Student: The target is flavin reductase from Micromonospora: MSVPDHGIRLRRSPYRRVSREHVAARPSWRCRVCGAPWPCSPARLALLTEYRGHRTNLLMYLAALMLEAAGQLPPTAAPTLATRFLTWARRPSSPDWHP

The starting antibody Fv, numbered sequentially along each chain, is: VH: EVQLVESGGGLVQPGGSLRLSCAASGFTISRGFYNWVRQAPGKGLEWVGEILAVEDWDTTHYAESVKGRFTISRDDSKNSLYLQMNSLKTEDTAVYYCARRNFSPRSSGGFHSYMDPWGQGTTVTVSS VL: DIVMTQTPLSLSVTPGQPASISCKSSQSLLFRGRFSYLNWVLQKPGQSPQRLIYEASNRDSGVPDRFSGSGSGTDFTLKISRVEAEDVGVYYCMQGYAFTTFGQGTKLEIK

Computed backbone of the complex, before any changes:
Amino acid sequence: MSVPDHGIRLRRSPYRRVSREHVAARPSWRCRVCGAPWPCSPARLALLTEYRGHRTNLLMYLAALMLEAAGQLPPTAAPTLATRFLTWARRPSSPDWHP
Amino acid sequence: EVQLVESGGGLVQPGGSLRLSCAASGFTISRGFYNWVRQAPGKGLEWVGEILAVEDWDTTHYAESVKGRFTISRDDSKNSLYLQMNSLKTEDTAVYYCARRNFSPRSSGGFHSYMDPWGQGTTVTVSS
Amino acid sequence: DIVMTQTPLSLSVTPGQPASISCKSSQSLLFRGRFSYLNWVLQKPGQSPQRLIYEASNRDSGVPDRFSGSGSGTDFTLKISRVEAEDVGVYYCMQGYAFTTFGQGTKLEIK
Repeated sequence: MSVPDHGIRLRRSPYRRVSREHVAARPSWRCRVCGAPWPCSPARLALLTEYRGHRTNLLMYLAALMLEAAGQLPPTAAPTLATRFLTWARRPSSPDWHP
Repeated sequence: EVQLVESGGGLVQPGGSLRLSCAASGFTISRGFYNWVRQAPGKGLEWVGEILAVEDWDTTHYAESVKGRFTISRDDSKNSLYLQMNSLKTEDTAVYYCARRNFSPRSSGGFHSYMDPWGQGTTVTVSS
Repeated sequence: DIVMTQTPLSLSVTPGQPASISCKSSQSLLFRGRFSYLNWVLQKPGQSPQRLIYEASNRDSGVPDRFSGSGSGTDFTLKISRVEAEDVGVYYCMQGYAFTTFGQGTKLEIK
């Protein structure tokens, strides 16, 4: 028996935020929506958009989450946490870099 | 139970250097946000700087008033934080506290934070 | 650095009377049109500071209803509707937008 959702026209909600927020499950720190290690690509984009103009504040928030994750993830994860949580947020997020 | 204890304060001449220590007990400093805050005689609290430590990785940030002169470091084997103060000025005269920042991240973004524990402070006097 | 400016620097209040403390930041602490990264803390004599208000207007757990915070962006106010003897100490606003800076403090005394 196949699922009949192929070709279905869903009315888009003006409040798409209510059904699709990419947040970390605890204690696994995988995204509750896509299952990727959090922060997943959609979460990173959402955070960069939401915190535009608030870069230091974003880094403090991510650092707080990194410390929580460090207490819940296996100790072998510790060397990767700064890259996973912080490095992507420190770079300029402007793709229109140029002339 | 959990404690931070500062030491190393004293009298120093302008232009001199001093190293403060902050020994932790009841917890390890390998993961956390650790701050130095100072209070000049009869004055209010002034944030000096912060170290974020995650195992072997750390990063530091400083108030503009001390940037380039003060350096925060740690030694996990001694469970201690340090504040290296160089090029001291008379306005650096203060009681220096170390404090651990605790975070409660919000699910909707942002965070709550507070500092606990605080040390008892160590006095630095910069005077001719 | 974000500069935090408090007024007044000292208050002397008869018990039961209201008190009001102003705090201004050199730049906006507002985020998402709703969150202001402004805390109020109280340092009682000989003690470390304790948080009273977070996000400009939310009372911390265990803080009496007579404390209220208001304001947004750059201008903030802490009010105590009826000052009690236990309220003595130095009140600081502090920004949590970019690391930390404190206001100068407001010393509250009982007449």

All structures here are predictions, and the binding outcomes are computed from them rather than measured.

With tyrosine in place of heavy-chain Gly32, does the antibody bind more or less avidly?

Tutor: Far less avidly, the prediction suggests. Glycine only grazes target Leu67, and the mutant cannot be placed reliably on the target. There may be no room for a ring here. The starting design remains the parent sequence, which changes only when a mutant improves on it.

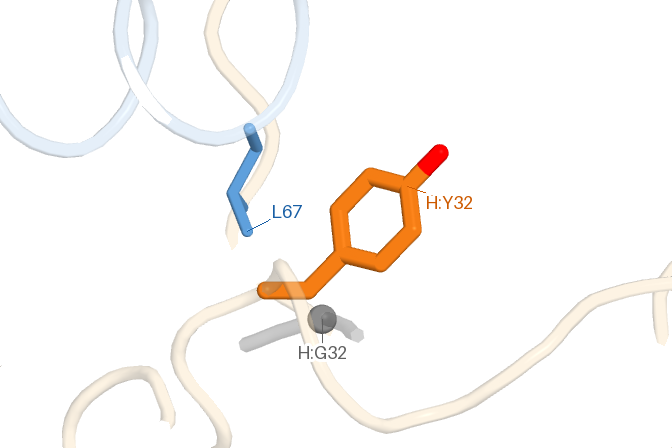
Tyrosine in place of heavy-chain Gly32, overlaid on the parent pose near target Leu67, with the old residue gray, the new one orange and the target blue. These views use one predicted model apiece and draw its polar contacts as dashes; the text goes by what most predictions agree on, which may be fewer bonds.

Student: In what direction, if any, would binding move with glutamine in place of heavy-chain Trp57 and histidine in place of light-chain Tyr37?

Tutor: Sharply downward, as modelled. Trp57 rests against target Ala82, Leu86 and Arg90, while Tyr37 just brushes target Asn57. No dependable complex emerges. Losing the tryptophan looks the likelier cause, but this pair cannot separate the effects.

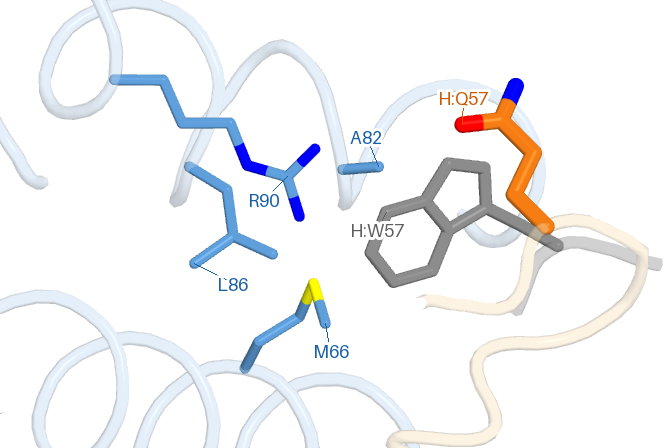
Glutamine in place of heavy-chain Trp57, overlaid on the parent pose beside target Ala82, Leu86 and Arg90.

Student: Any binding penalty from lysine in place of heavy-chain Trp57 alone?

Tutor: Yes, a large predicted penalty, again with no trustworthy pose. A flexible, positive side chain is probably a poor substitute for a ring against target Ala82 and Leu86, especially beside the positive Arg90.

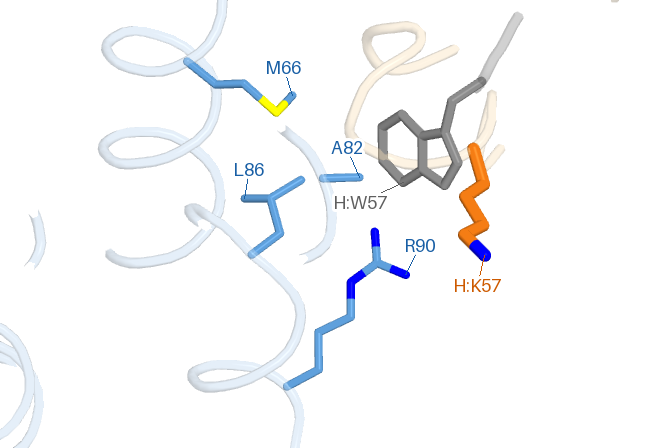
Lysine in place of heavy-chain Trp57, overlaid on the parent pose beside target Ala82, Leu86 and Arg90.

Student: With methionine in place of both heavy-chain Leu52 and light-chain Phe99, is binding more or less avid?

Tutor: Less avid, by prediction. Met52 trades target Leu67 for Leu59 and Met60, while Met99 keeps target Thr56 and adds Pro99. The antibody shifts, and other heavy-chain contacts with target Leu67, Ala70 and Ala78 disappear. Either replacement could be responsible.

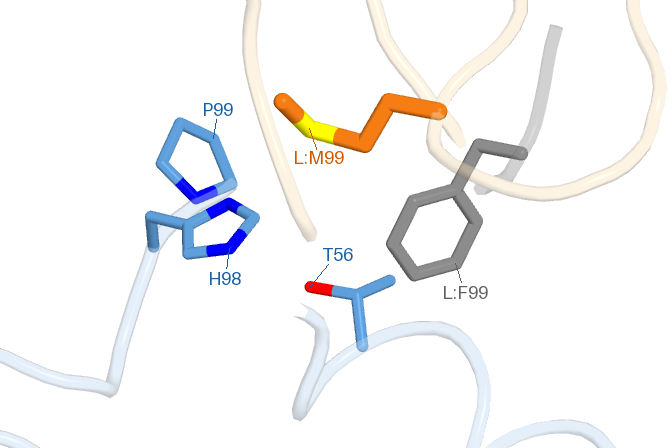
Methionine in place of light-chain Phe99 near target Thr56 and Pro99, with the parent overlaid on the new pose.

Student: Which way, if any, would phenylalanine in place of heavy-chain Val54 move binding?

Tutor: Upward, in the prediction. Valine reaches only target Met66, whereas phenylalanine also meets Leu67, Ala70 and Leu81. The larger ring appears to cover a hydrophobic patch that valine leaves partly open. This mutant becomes the parent sequence.

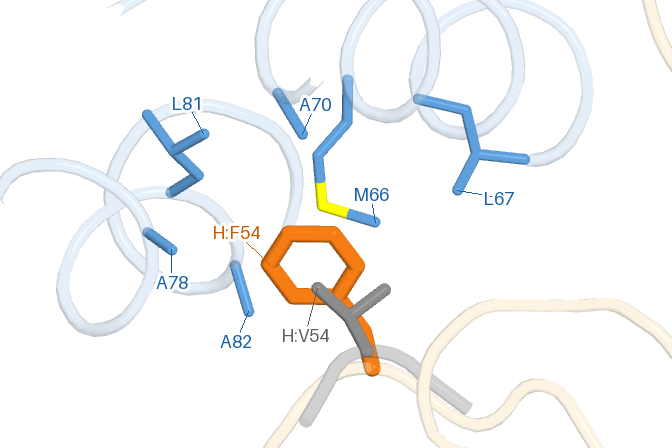
Phenylalanine in place of heavy-chain Val54 among target Met66, Leu67, Ala70 and Leu81, with the parent overlaid on the new pose.

Student: Any penalty from serine in place of light-chain Ala98?

Tutor: Yes, a computed penalty. Alanine sits against target Thr56, but serine only skims Thr56 and Asn57. The pose moves, separating heavy-chain Glu55 from target Ala78 and light-chain Tyr37 from target Asn57. A hydroxyl may suit this close contact less than a plain methyl.

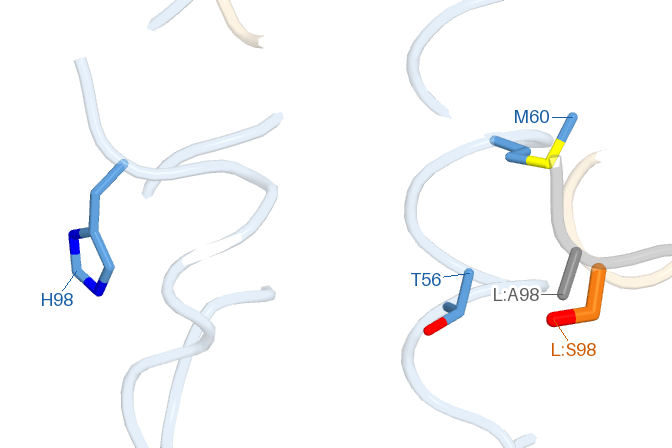
Serine in place of light-chain Ala98, near target Thr56 and Met60.

Student: Does leucine in place of light-chain Tyr97 make binding more or less avid?

Tutor: Less avid, as modelled. Tyrosine lies against target His54 and Asn57, hydrogen bonding to the histidine and, through its backbone, to the asparagine. Leucine retains only packing with Asn57, and the antibody repositions. New light-chain contacts with target Met60 and Tyr61 apparently fail to compensate.

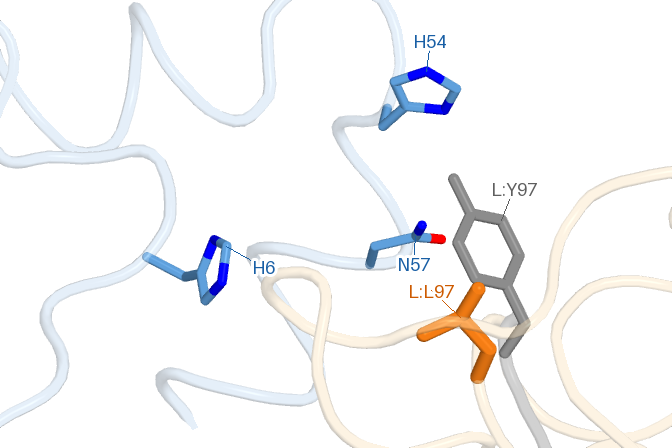
Leucine in place of light-chain Tyr97, near target His54 and Asn57.

Student: Where would binding go with tyrosine in place of heavy-chain Trp57 and tryptophan in place of light-chain Arg34?

Tutor: Upward, the prediction says. In this parent, Trp57 contacts target Ala82 and Thr87. Tyrosine keeps both, adds Leu86 and hydrogen bonds to Arg90. Light-chain position 34 makes no consistent contact before or after, so tyrosine is the more visible explanation, though neither replacement is tested alone. Both enter the parent sequence.

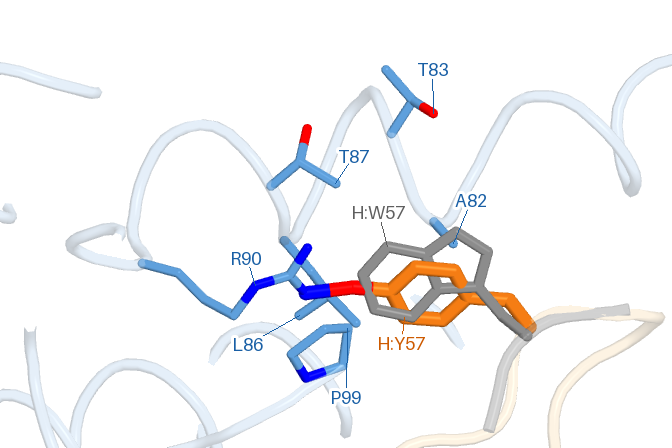
Tyrosine in place of heavy-chain Trp57, beside target Ala82, Leu86, Thr87 and Arg90.

Student: Any binding cost to methionine in place of light-chain Arg32?

Tutor: Yes, a predicted cost. Arginine forms a salt bridge with target Glu50. Methionine touches Glu50 and Tyr51 but cannot pair with the charge, which plausibly explains the decline. Heavy-chain Pro105 also loses target Glu68.

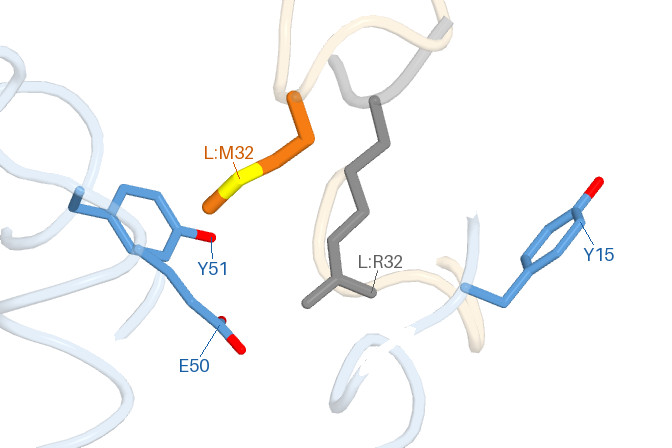
Methionine in place of light-chain Arg32, near target Glu50 and Tyr51.

Student: On the current parent sequence, does tyrosine in place of heavy-chain Gly32 give more or less avid binding?

Tutor: Much less avid, by computation. Glycine still lies at the edge of target Leu67, and tyrosine again leaves no credible pose. The improvements elsewhere evidently do not relieve whatever crowding or loop strain it causes.

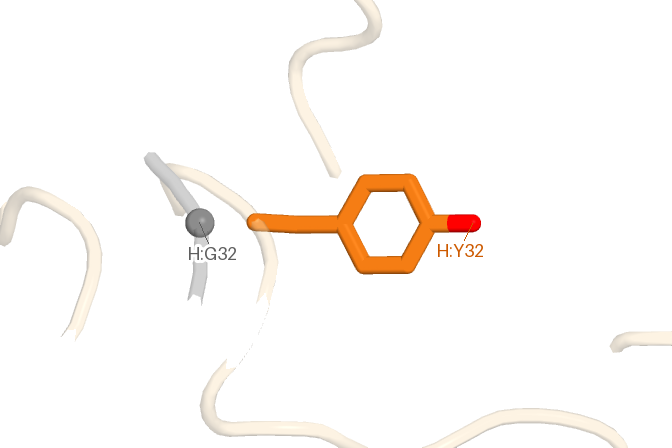
Tyrosine in place of heavy-chain Gly32, overlaid on the parent pose.

Student: In what direction would serine in place of heavy-chain Thr59, with asparagine in place of light-chain Phe99, move binding?

Tutor: Steeply downward, as predicted. Both original residues press against target Trp97, and neither replacement does. Packing against target Thr56 also fades at light-chain positions 98 and 99. The pair probably removes useful nonpolar surface, though each one's share is unknown.

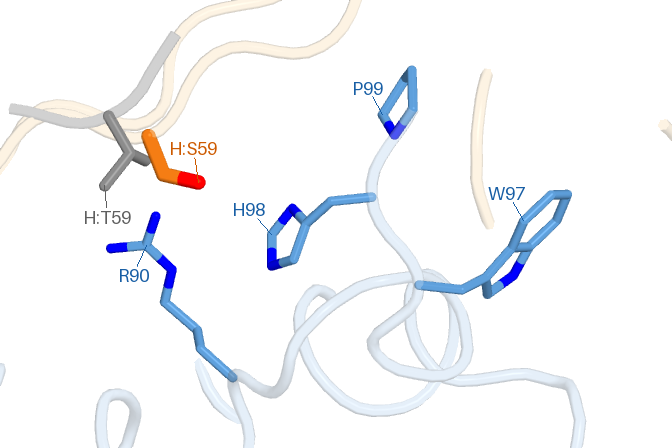
Serine in place of heavy-chain Thr59, near target Arg90 and Trp97.

Student: Any penalty from isoleucine in place of heavy-chain Phe33?

Tutor: Yes, modelled binding weakens. Phenylalanine meets target Trp97 in this parent, whereas isoleucine merely brushes Ala63. The pose changes, and other heavy-chain contacts with target Glu68, Leu86 and Trp97 go too, suggesting that the ring helps seat the antibody.

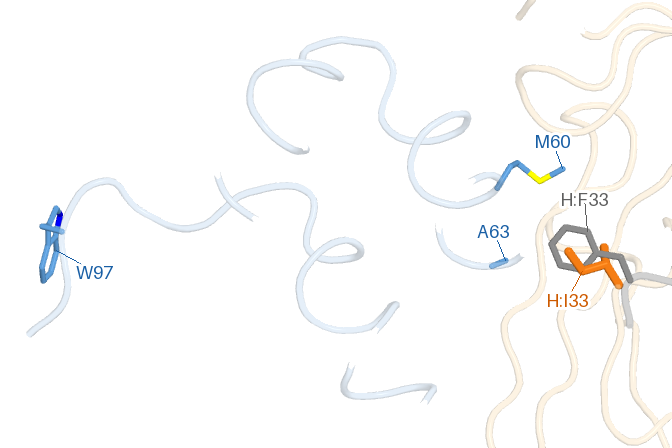
Isoleucine in place of heavy-chain Phe33, near target Ala63 and Trp97.

Student: With tryptophan in place of heavy-chain Arg31, does the antibody bind more or less avidly?

Tutor: Far less avidly, the prediction suggests. Arginine makes only glancing contact with target Leu67, Ala70, Gly71 and Ala78. The mutant has no reliable placement, so poor accommodation of the rigid ring is only an inference.

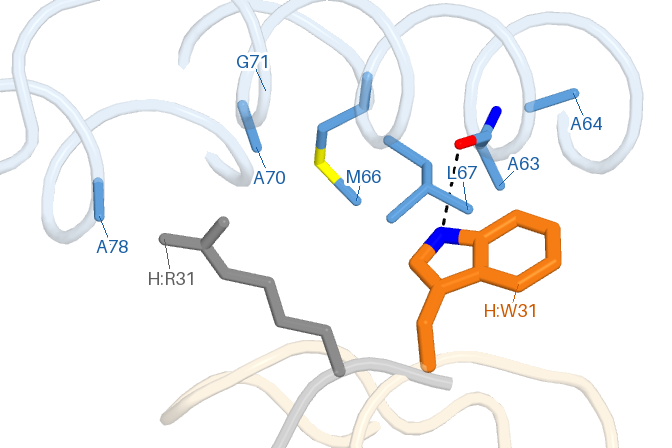
Tryptophan in place of heavy-chain Arg31, near target Leu67, Ala70, Gly71 and Ala78.

Student: Which way, if any, would valine in place of heavy-chain Phe103 move binding?

Tutor: Upward, as computed. Phenylalanine contacts target Ala63 and Ala64, while valine keeps only Ala64. The contacts do not explain the gain, although a smaller side chain might fit more easily against this helix. Valine joins the parent sequence.

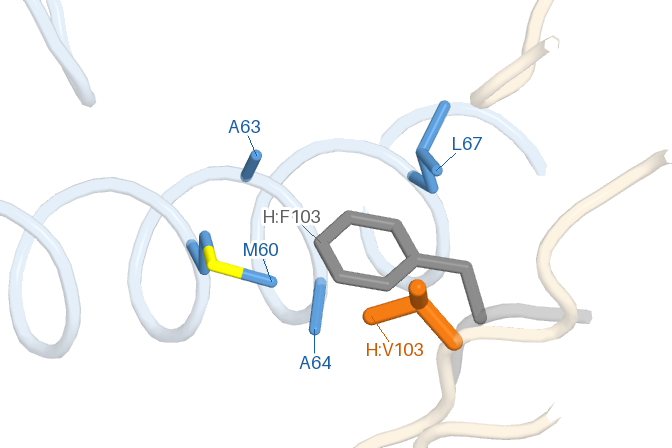
Valine in place of heavy-chain Phe103, beside target Ala63 and Ala64.

Student: Any penalty from phenylalanine in place of heavy-chain Tyr57?

Tutor: None predicted, and no bonus either. Phenylalanine loses the hydrogen bond to target Arg90 but lies against it and Thr87, while retaining Ala82 and Leu86. The ring seems to matter more than the hydroxyl. The parent sequence keeps tyrosine.

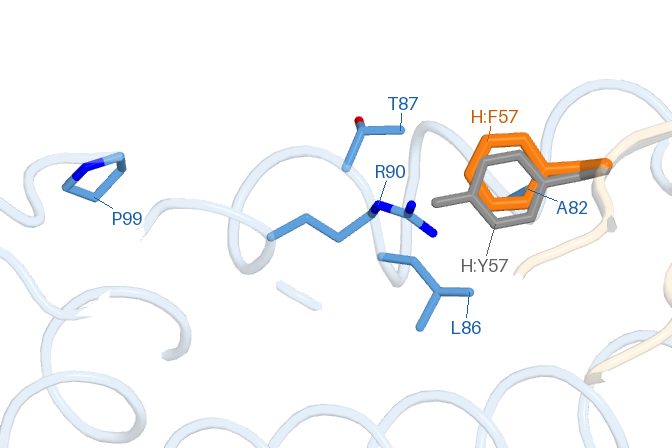
Phenylalanine in place of heavy-chain Tyr57, beside target Ala82, Leu86, Thr87 and Arg90.

Student: Is binding more or less avid with aspartate in place of heavy-chain Glu55?

Tutor: Apparently neither; predicted binding looks unchanged. Glutamate leans on target Ala78, which the shorter aspartate scarcely reaches, so that contact probably contributes little. Glutamate stays.

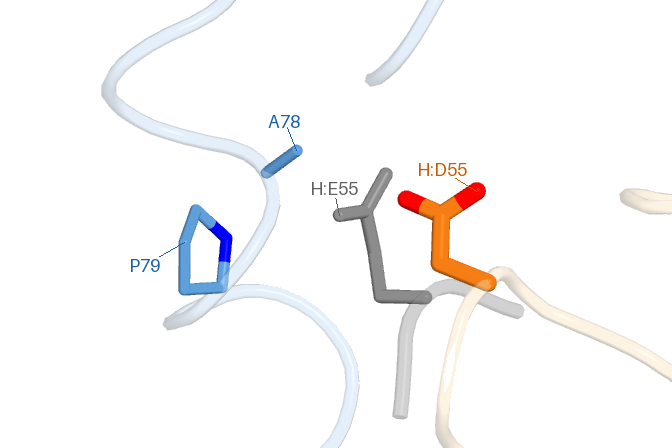
Aspartate in place of heavy-chain Glu55, near target Ala78 and Pro79.

Student: In what direction, if any, would binding move with arginine in place of heavy-chain Gly109 and serine in place of light-chain Arg32?

Tutor: It stays about level in the prediction. Glycine hardly reaches target Tyr61, whereas Arg109 rests against Tyr51 and Tyr61 and forms salt bridges with Glu21 and Glu50. Meanwhile, light-chain position 32 exchanges its salt bridge to target Glu50 for a hydrogen bond. A gain may offset a loss, and neither replacement is kept.

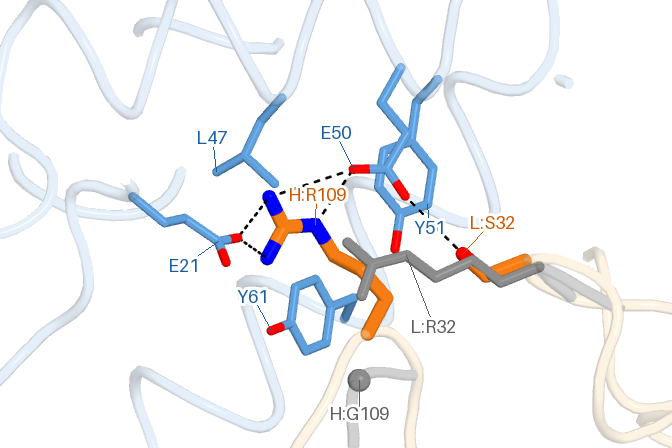
Arginine in place of heavy-chain Gly109 and serine in place of light-chain Arg32, near target Glu21, Glu50, Tyr51 and Tyr61.

Student: Any penalty from serine in place of heavy-chain Arg31?

Tutor: Neither penalty nor bonus, as modelled. Of arginine's faint contacts, serine retains only target Leu67, while heavy-chain Leu52 and Phe54 pick up target Trp97 and Ala78, respectively. The charge seems dispensable here, even though tryptophan is poorly tolerated. The parent sequence keeps arginine.

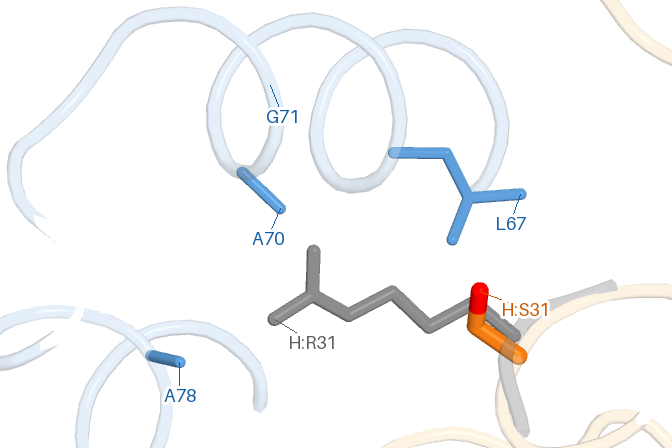
Serine in place of heavy-chain Arg31, near target Leu67, Ala70, Gly71 and Ala78.

Student: Which design ranks highest overall?

Tutor: The one with phenylalanine in place of Val54, tyrosine in place of Trp57 and valine in place of Phe103 in the heavy chain, plus tryptophan in place of light-chain Arg34. Its interface is confidently modelled, and its predicted binding is far better than the starting design's.

Its sequence is: VH: EVQLVESGGGLVQPGGSLRLSCAASGFTISRGFYNWVRQAPGKGLEWVGEILAFEDYDTTHYAESVKGRFTISRDDSKNSLYLQMNSLKTEDTAVYYCARRNVSPRSSGGFHSYMDPWGQGTTVTVSS VL: DIVMTQTPLSLSVTPGQPASISCKSSQSLLFRGWFSYLNWVLQKPGQSPQRLIYEASNRDSGVPDRFSGSGSGTDFTLKISRVEAEDVGVYYCMQGYAFTTFGQGTKLEIK

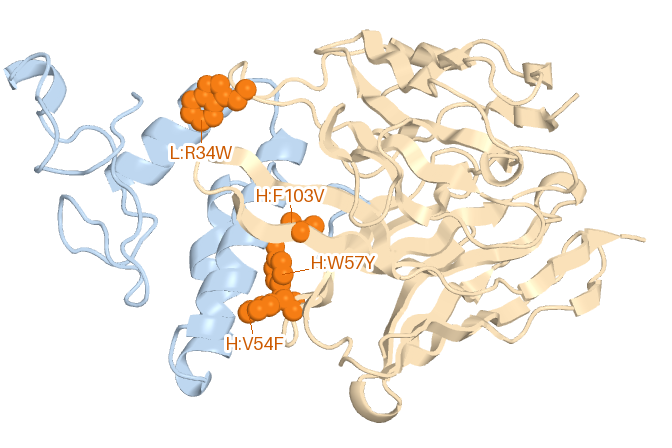
The whole final complex, with the target pale blue, the antibody pale orange and the side chains that differ from the start as orange spheres.

Student: What does this target want from a binder?

Tutor: The predictions favor aromatic rings on its hydrophobic helical surfaces: phenylalanine at heavy-chain 54 against target Met66, Leu67, Ala70 and Leu81, and tyrosine or phenylalanine at heavy-chain 57 against target Ala82, Leu86 and Arg90. They also favor keeping heavy-chain Phe33, but prefer the smaller valine at heavy-chain 103, opposite target Ala64.

On the light chain, they favor Tyr97 hydrogen bonding to target His54 and Asn57, Ala98 against target Thr56, and Arg32 pairing with target Glu50, though a charge from heavy-chain 109 may substitute. Light-chain Phe99 and heavy-chain Thr59 appear worth keeping together around target Trp97.

They disfavor bulky rings at heavy-chain 31 and 32, lysine at heavy-chain 57, and giving up the light chain's polar bonds for nonpolar contact alone.